The target was a carrier domain-containing protein from Acetobacteraceae.

Target sequence: MSETVESVSALIIQKLLANPKVPRDIDGNCKIMDDLAFDSLAVMNFVMEVEDDMDVSVPLDKLADIRTINDLAACVVDLKNKG

Starting binder sequence: SPEEEAEREEFLEHLAVLGRVLLRQVGRYTAEEALERGKKLLAVMTGIPYEELLAKFKDELKAFIKKLEKEFEAEKKAKKAAKAKASKKGKKNN

Backbone model:
Amino acid sequence: MSETVESVSALIIQKLLANPKVPRDIDGNCKIMDDLAFDSLAVMNFVMEVEDDMDVSVPLDKLADIRTINDLAACVVDLKNKG
Amino acid sequence: SPEEEAEREEFLEHLAVLGRVLLRQVGRYTAEEALERGKKLLAVMTGIPYEELLAKFKDELKAFIKKLEKEFEAEKKAKKAAKAKASKKGKKNN
């Protein structure tokens, strides 16, 4: 079964919603820092958690491009397809 | 001062996270390449230009760089050993 941006975004959202501090009405268009109030440390820790769960490694050059949940999901899908 | 010590502790937290991020890049970058990119990432994470961080936290950065270089080589060796074992058997995590 191929993973899609939508399916990976849903998994990322479920992981975020396990944190009671995260707003309940988030979707893939949410900006991780702006809409979820993550500081840069929280973003990096969360990205590492997603990397571990999805068994991927996000290149440093792509980290600056990740702004929304969908951005992270698209990155994961791309890395999984190359893997 | 208490204010300066708080800033130093916050910076050390940023370095700890950066170190973990950079160590995941073993196999994609050399230590030198990862550190060069890490300077940019550190500036983004802190909101402070790298040269200002260097002026303010020189000793902390020097210690971080030295520690990272050692850890990068250790992780490279560990990945090389694990890859050799995995090529003869399944993944180490069953």

All structures here were modeled, and all binding outcomes were predicted from those models rather than measured.

## Round 1: E13L and L41V

In the starting binder, E13 on helix 1 lay against the target's L41, while the binder's own L41, on helix 2, met the target's L63. With E13L and L41V in place, predicted binding was weaker than for the starting design, which remained the current lead. No reliable binding pose emerged. The shorter valine may have fallen short of L63, though the two changes could not be separated.

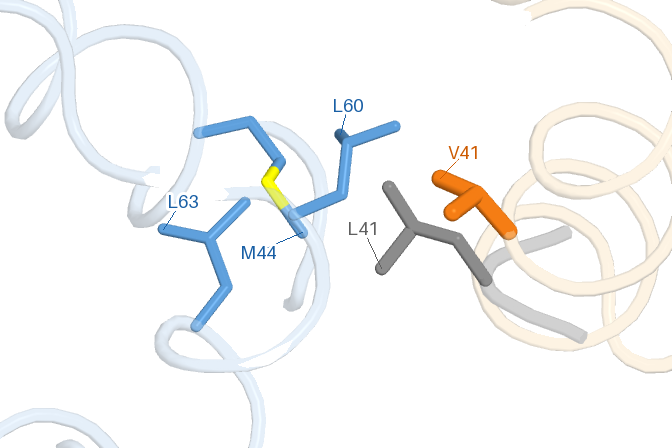
L41V near target M44, L60 and L63, with the old side chain gray, the new one orange and target residues blue. Dashes in these pictures mark polar contacts in a single prediction; a bond that most other predictions lack is treated as absent in the text.

## Round 2: L22M and Q25N

Binder L22 and Q25, both on helix 1, touched target L60, and Q25 also hydrogen-bonded to the backbone of target V58. Benchmarked against the current lead, the L22M/Q25N variant ranked far higher for predicted binding and replaced it.

Both new residues kept those contacts, and N25 and binder Y29 each gained a hydrogen bond to the target's L60 backbone. Asparagine's shorter reach may have suited this stretch of backbone, while flexible methionine may have fitted L60 better.

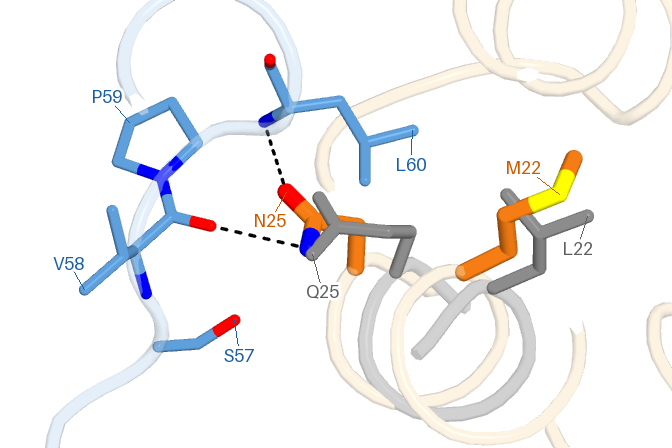
Q25N and L22M beside target S57, V58, P59 and L60.

## Round 3: Y29P and M45I

The binder's loop residue Y29 rested on target L60 and hydrogen-bonded to its backbone. M45, on helix 2, touched target S40 and M44 and made a backbone hydrogen bond to S40. The Y29P/M45I variant was expected to bind far more weakly than the current lead, and its pose was uncertain. Proline lacks tyrosine's ring and hydroxyl, and branched isoleucine lacks methionine's reach, so either could have been responsible.

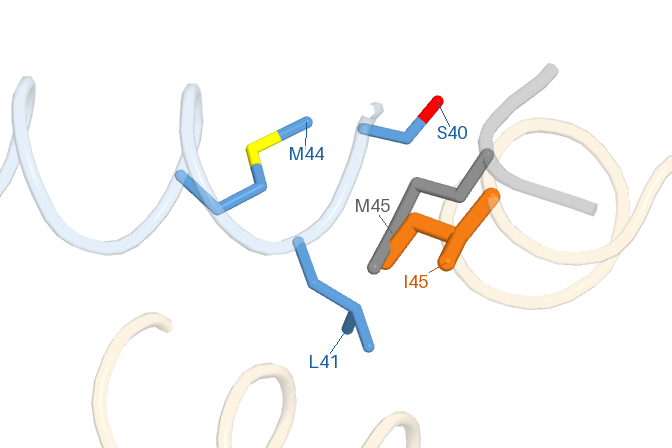
M45I beside target S40, L41 and M44.

## Round 4: R20E and M22H

On the binder's first helix, R20 leaned on target M48 and M22 on target L60. Following R20E and M22H, predicted binding was greatly reduced, and the complex could not be modeled with confidence. Glutamate may have been repelled by the target's acidic E51 and D52, and polar histidine was probably a poorer partner for L60.

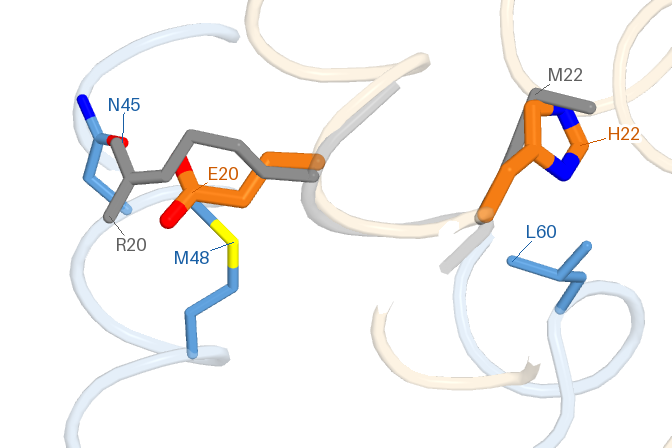
R20E and M22H with target N45, M48 and L60.

## Round 5: E13D and R20Y

Binder E13 contacted target L41, and R20 contacted target M48. With E13D and R20Y in place, computed binding was much weaker than for the current lead. There was no dependable pose to explain why. Aspartate offers less aliphatic surface to a leucine, and tyrosine replaced a flexible, positive side chain with a rigid, neutral ring.

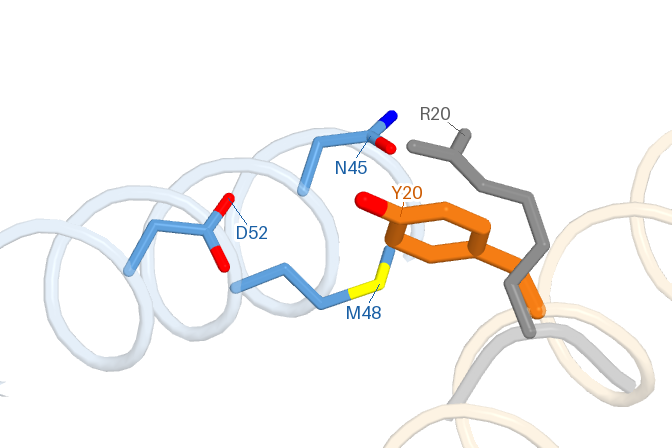
R20Y laid onto the current lead's pose, near target N45, M48 and D52.

## Round 6: R20K and R28Q

Binder R20 lay on target M48. R28, at the end of helix 1, hydrogen-bonded to both the backbone and side chain of target S57 and covered P59. The R20K/R28Q variant ranked below the current lead for predicted binding.

K20 still reached M48, but Q28 only grazed S57 and P59. Losing the R28 contacts was the likelier cause. A new hydrogen bond from binder Y29 to target D61 and new packing of binder L41 against target M44 apparently did not compensate.

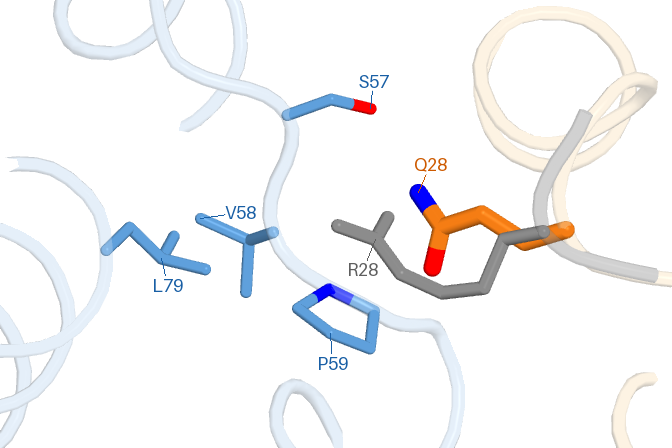
R28Q with target S57, V58, P59 and L79.

## Round 7: R24F and V44I

Binder R24 formed salt bridges with target E51 and D52, lay along M48 and hydrogen-bonded to its backbone, and made a backbone hydrogen bond to S57. V44, on helix 2, only brushed target A64. The R24F/V44I variant was expected to bind far more weakly than the current lead and gave no trustworthy pose. Phenylalanine cannot form salt bridges, which probably mattered more than the extra carbon at position 44.

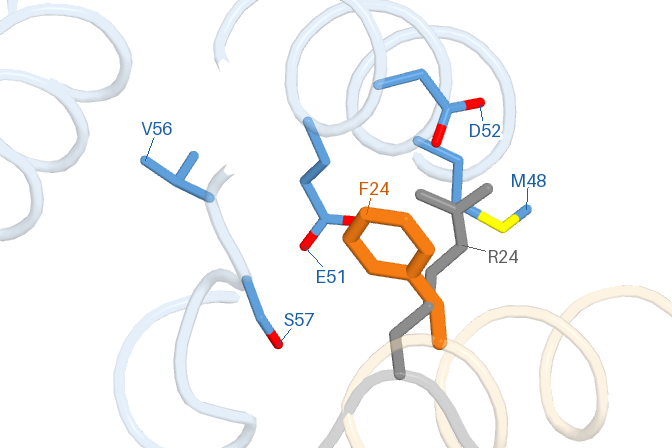
R24F laid onto the current lead's pose, among target M48, E51, D52, V56 and S57.

## Round 8: R20L and R24K

Both binder arginines touched target M48, with R24 also engaging E51, D52 and S57. Following R20L and R24K, predicted binding fell sharply, and the binder's placement was uncertain. Lysine kept the charge but may have been unable to span two carboxylates as arginine's broad guanidinium group can. Removing the charge at position 20 could also have contributed.

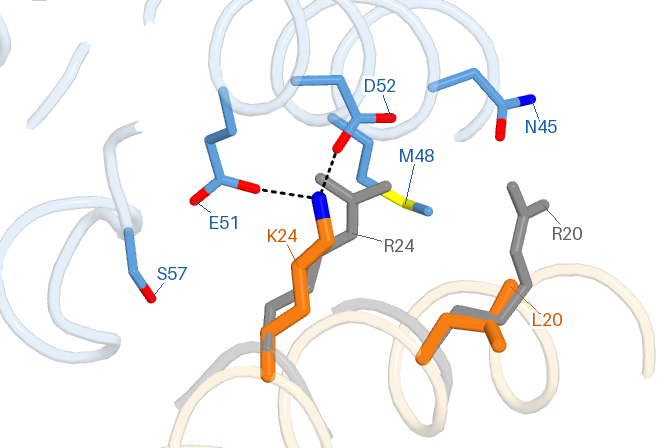
R24K and R20L with target N45, M48, E51, D52 and S57.

## Round 9: V21L and R37K

Binder V21, on helix 1, sat against target M44 and M48. R37, on helix 2, touched target L60 and D61 and formed a salt bridge with the latter. With V21L and R37K in place, predicted binding was much stronger than for the current lead, and both changes were carried forward.

L21 kept both methionine contacts and also reached target L63, while K37 preserved the arginine's interactions. Elsewhere, binder Y29 gained a hydrogen bond to target D61 and binder L41 met target A64, while V17 lost target M44 and M45 stopped packing against target S40. Fuller filling of the hydrophobic patch by leucine was a plausible reason, although V21L was not tested alone.

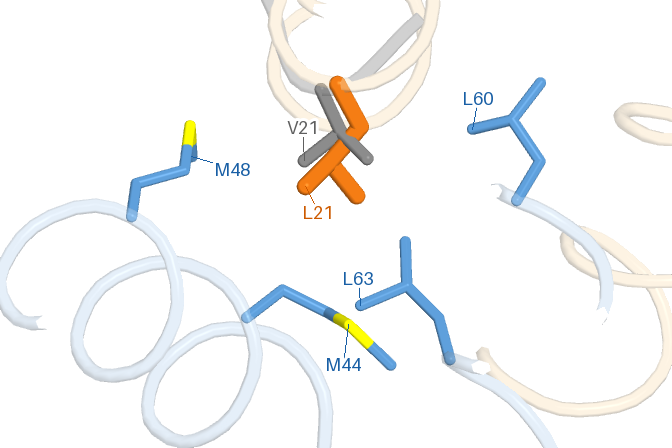
V21L among target M44, M48, L60 and L63.

## Round 10: L21S and N25M

Binder L21 nestled among target M44, M48 and L63, and N25 hydrogen-bonded to the target's V58 backbone while touching L60. Benchmarked against the current lead, the L21S/N25M variant ranked far lower for predicted binding. No convincing pose was found. Both changes looked mismatched, with small, polar serine facing a hydrophobic patch and methionine unable to donate a hydrogen bond.

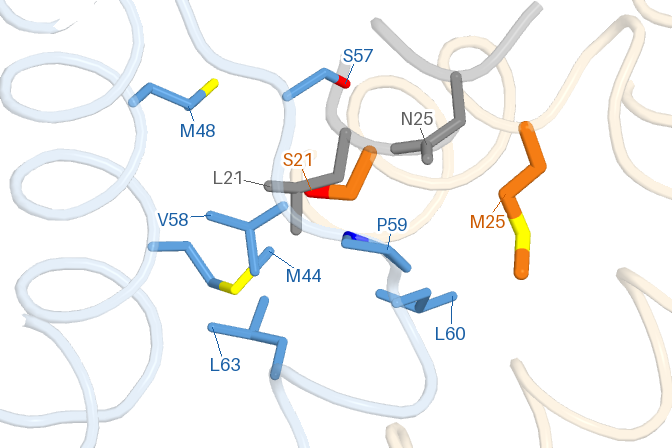
L21S and N25M with target M44, M48, V58, L60 and L63.

## Round 11: R8K and N25Q

Binder R8 had no consistent contact with the target, whereas N25 engaged the target's V58 backbone and L60. The R8K/N25Q variant was expected to bind more weakly than the current lead.

K8 likewise made no lasting contact. Q25 kept the asparagine's contacts and added a hydrogen bond to target S57, but binder Y29 lost its bond to the target's L60 backbone. The longer amide may therefore have disturbed the neighboring loop, costing more than its extra bond returned.

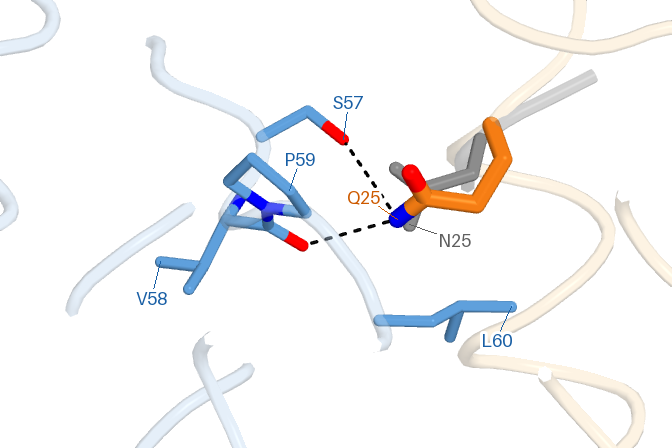
N25Q beside target S57, V58, P59 and L60.

## Round 12: M22Q and N25Y

Binder M22 and N25 both touched target L60, with N25 also bonded to the V58 backbone. Following M22Q and N25Y, computed binding was greatly reduced, and no pose was well supported. Tyrosine was probably too bulky for the asparagine's site, and glutamine brought a polar group to a hydrophobic contact.

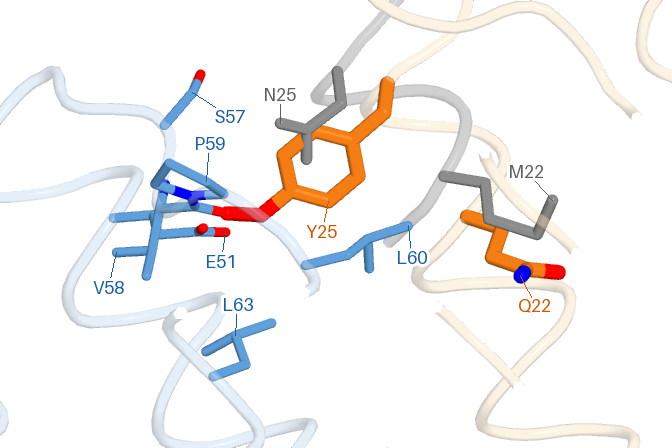
N25Y and M22Q with target E51, S57, V58, P59, L60 and L63.

## Round 13: E13P and N25Y

Binder E13 lay against target L41, and N25 against target V58 and L60. With E13P and N25Y in place, predicted binding was far weaker than for the current lead, again without a reliable pose. A second large loss with Y25 cast suspicion on the ring, but proline could also have broken helix 1.

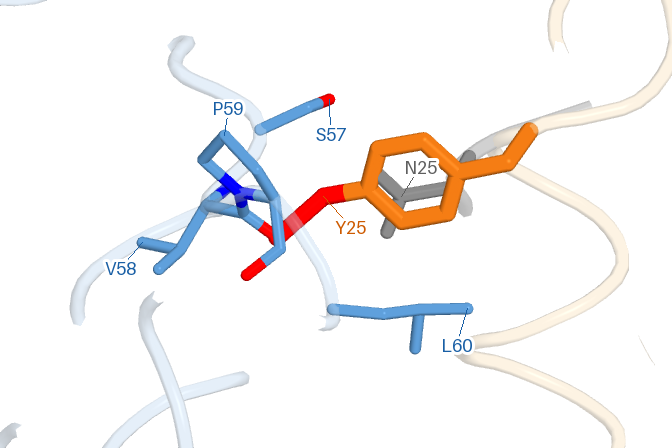
N25Y beside target S57, V58, P59 and L60.

## Round 14: L21M and R24D

Binder L21 contacted target M44, M48 and L63, while R24 paired with target E51 and D52 and also met M48 and S57. The L21M/R24D variant ranked far below the current lead for predicted binding, and its pose was unresolved. Aspartate likely turned attraction to the acidic pair into repulsion, obscuring whether methionine was acceptable at position 21.

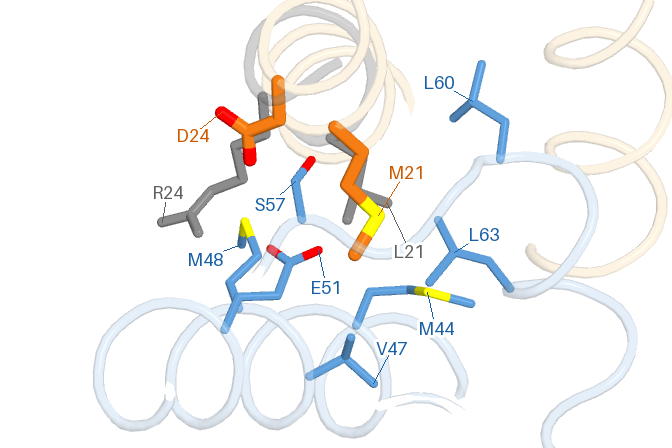
L21M and R24D with target M44, M48, E51, S57 and L63.

## Round 15: G27E and K37Q

Binder G27, late in helix 1, made no regular target contact. K37 touched target L60 and D61 and formed a salt bridge with D61. The G27E/K37Q variant was expected to bind more tightly than the current lead and took its place.

E27 also stayed off the target, and Q37 kept the packing without the salt bridge. Hydrogen bonds from binder R20 to target N45 and from R24 to the target's M48 backbone were lost too. The contacts did not explain the gain, though replacing glycine may have steadied the helix.

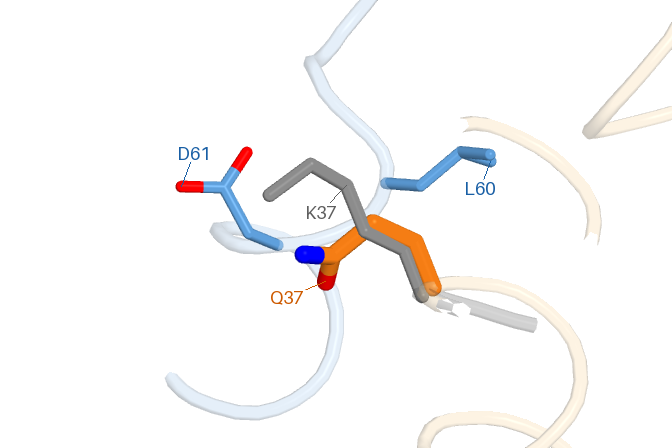
K37Q beside target L60 and D61.

## Round 16: R20M and L41M

Binder R20 rested on target M48, and binder L41 on target L63. Following R20M and L41M, predicted binding was much reduced.

Both methionines kept those contacts, M41 also reached target M44, and binder R24 regained its bond to the M48 backbone. However, binder N25, V44 and M45 lost their packing against target L60, A64 and M44, respectively. The longer side chain at 41 may have displaced its neighbors, or the lost charge at 20 may have mattered.

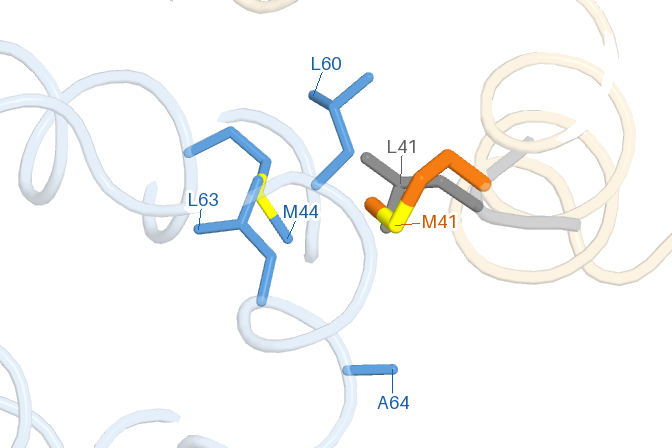
L41M among target M44, L60, L63 and A64.

## Round 17: V17Y and N25F

On helix 1, binder V17 touched target L41, and N25 engaged the target's V58 backbone and L60. With V17Y and N25F in place, predicted binding was far weaker than for the current lead, and the binder could not be placed confidently. Either ring may have crowded the interface, and phenylalanine could not replace the amide's hydrogen bond.

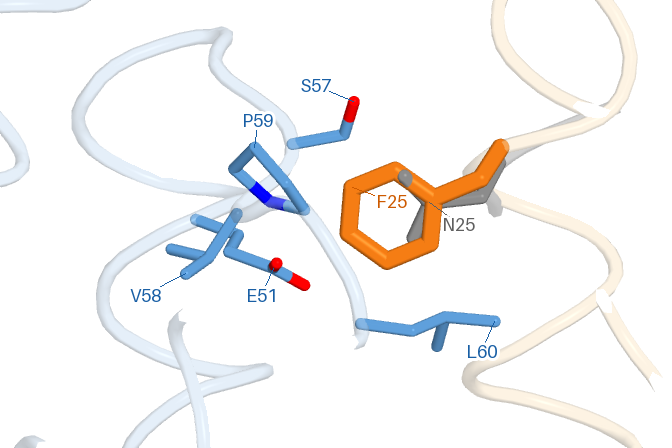
N25F laid onto the current lead's pose, near target E51, S57, V58, P59 and L60.

## The final design

The best design came from round 15. It carried V21L, L22M, Q25N, G27E and R37Q (by way of lysine) and was predicted to bind far more strongly than the start.

Final sequence: SPEEEAEREEFLEHLAVLGRLMLRNVERYTAEEALEQGKKLLAVMTGIPYEELLAKFKDELKAFIKKLEKEFEAEKKAKKAAKAKASKKGKKNN

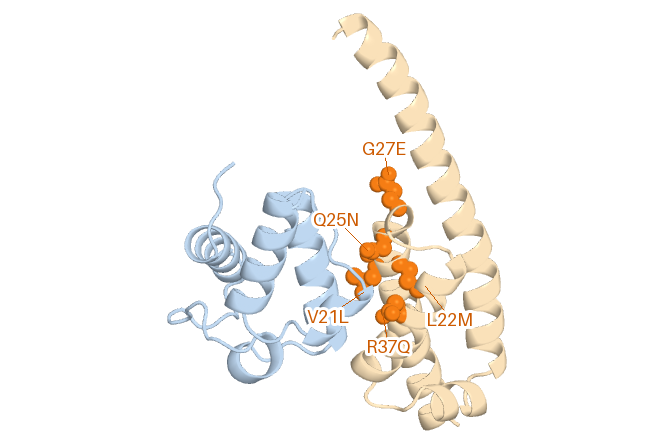
The final complex, with the target pale blue, the binder pale orange and side chains that differ from the start as orange spheres.

## What the predictions favored

The predictions favored hydrophobic cover for the target's L41, M44, M48, L60, L63 and A64. Binder L21 was central, supported by H14, V17 and M22 on helix 1 and L41, V44 and M45 on helix 2. Around this core, they favored arginine at 24 for the target's E51 and D52, and arginine at 20 over M48. Every variant replacing either arginine fared worse, even with lysine.

Along the target's S57 to D61 stretch, the preferred hydrogen-bonding partners were a compact asparagine at binder position 25, arginine at 28 and tyrosine at 29. Position 37 did not need a salt bridge, at least with glutamate replacing glycine at 27.

Because changes came in pairs, these individual preferences remained inferences. The predictions argued against larger side chains at 25, acids at 20 or 24, polar replacements at 21 or 22, and proline at 13 or 29.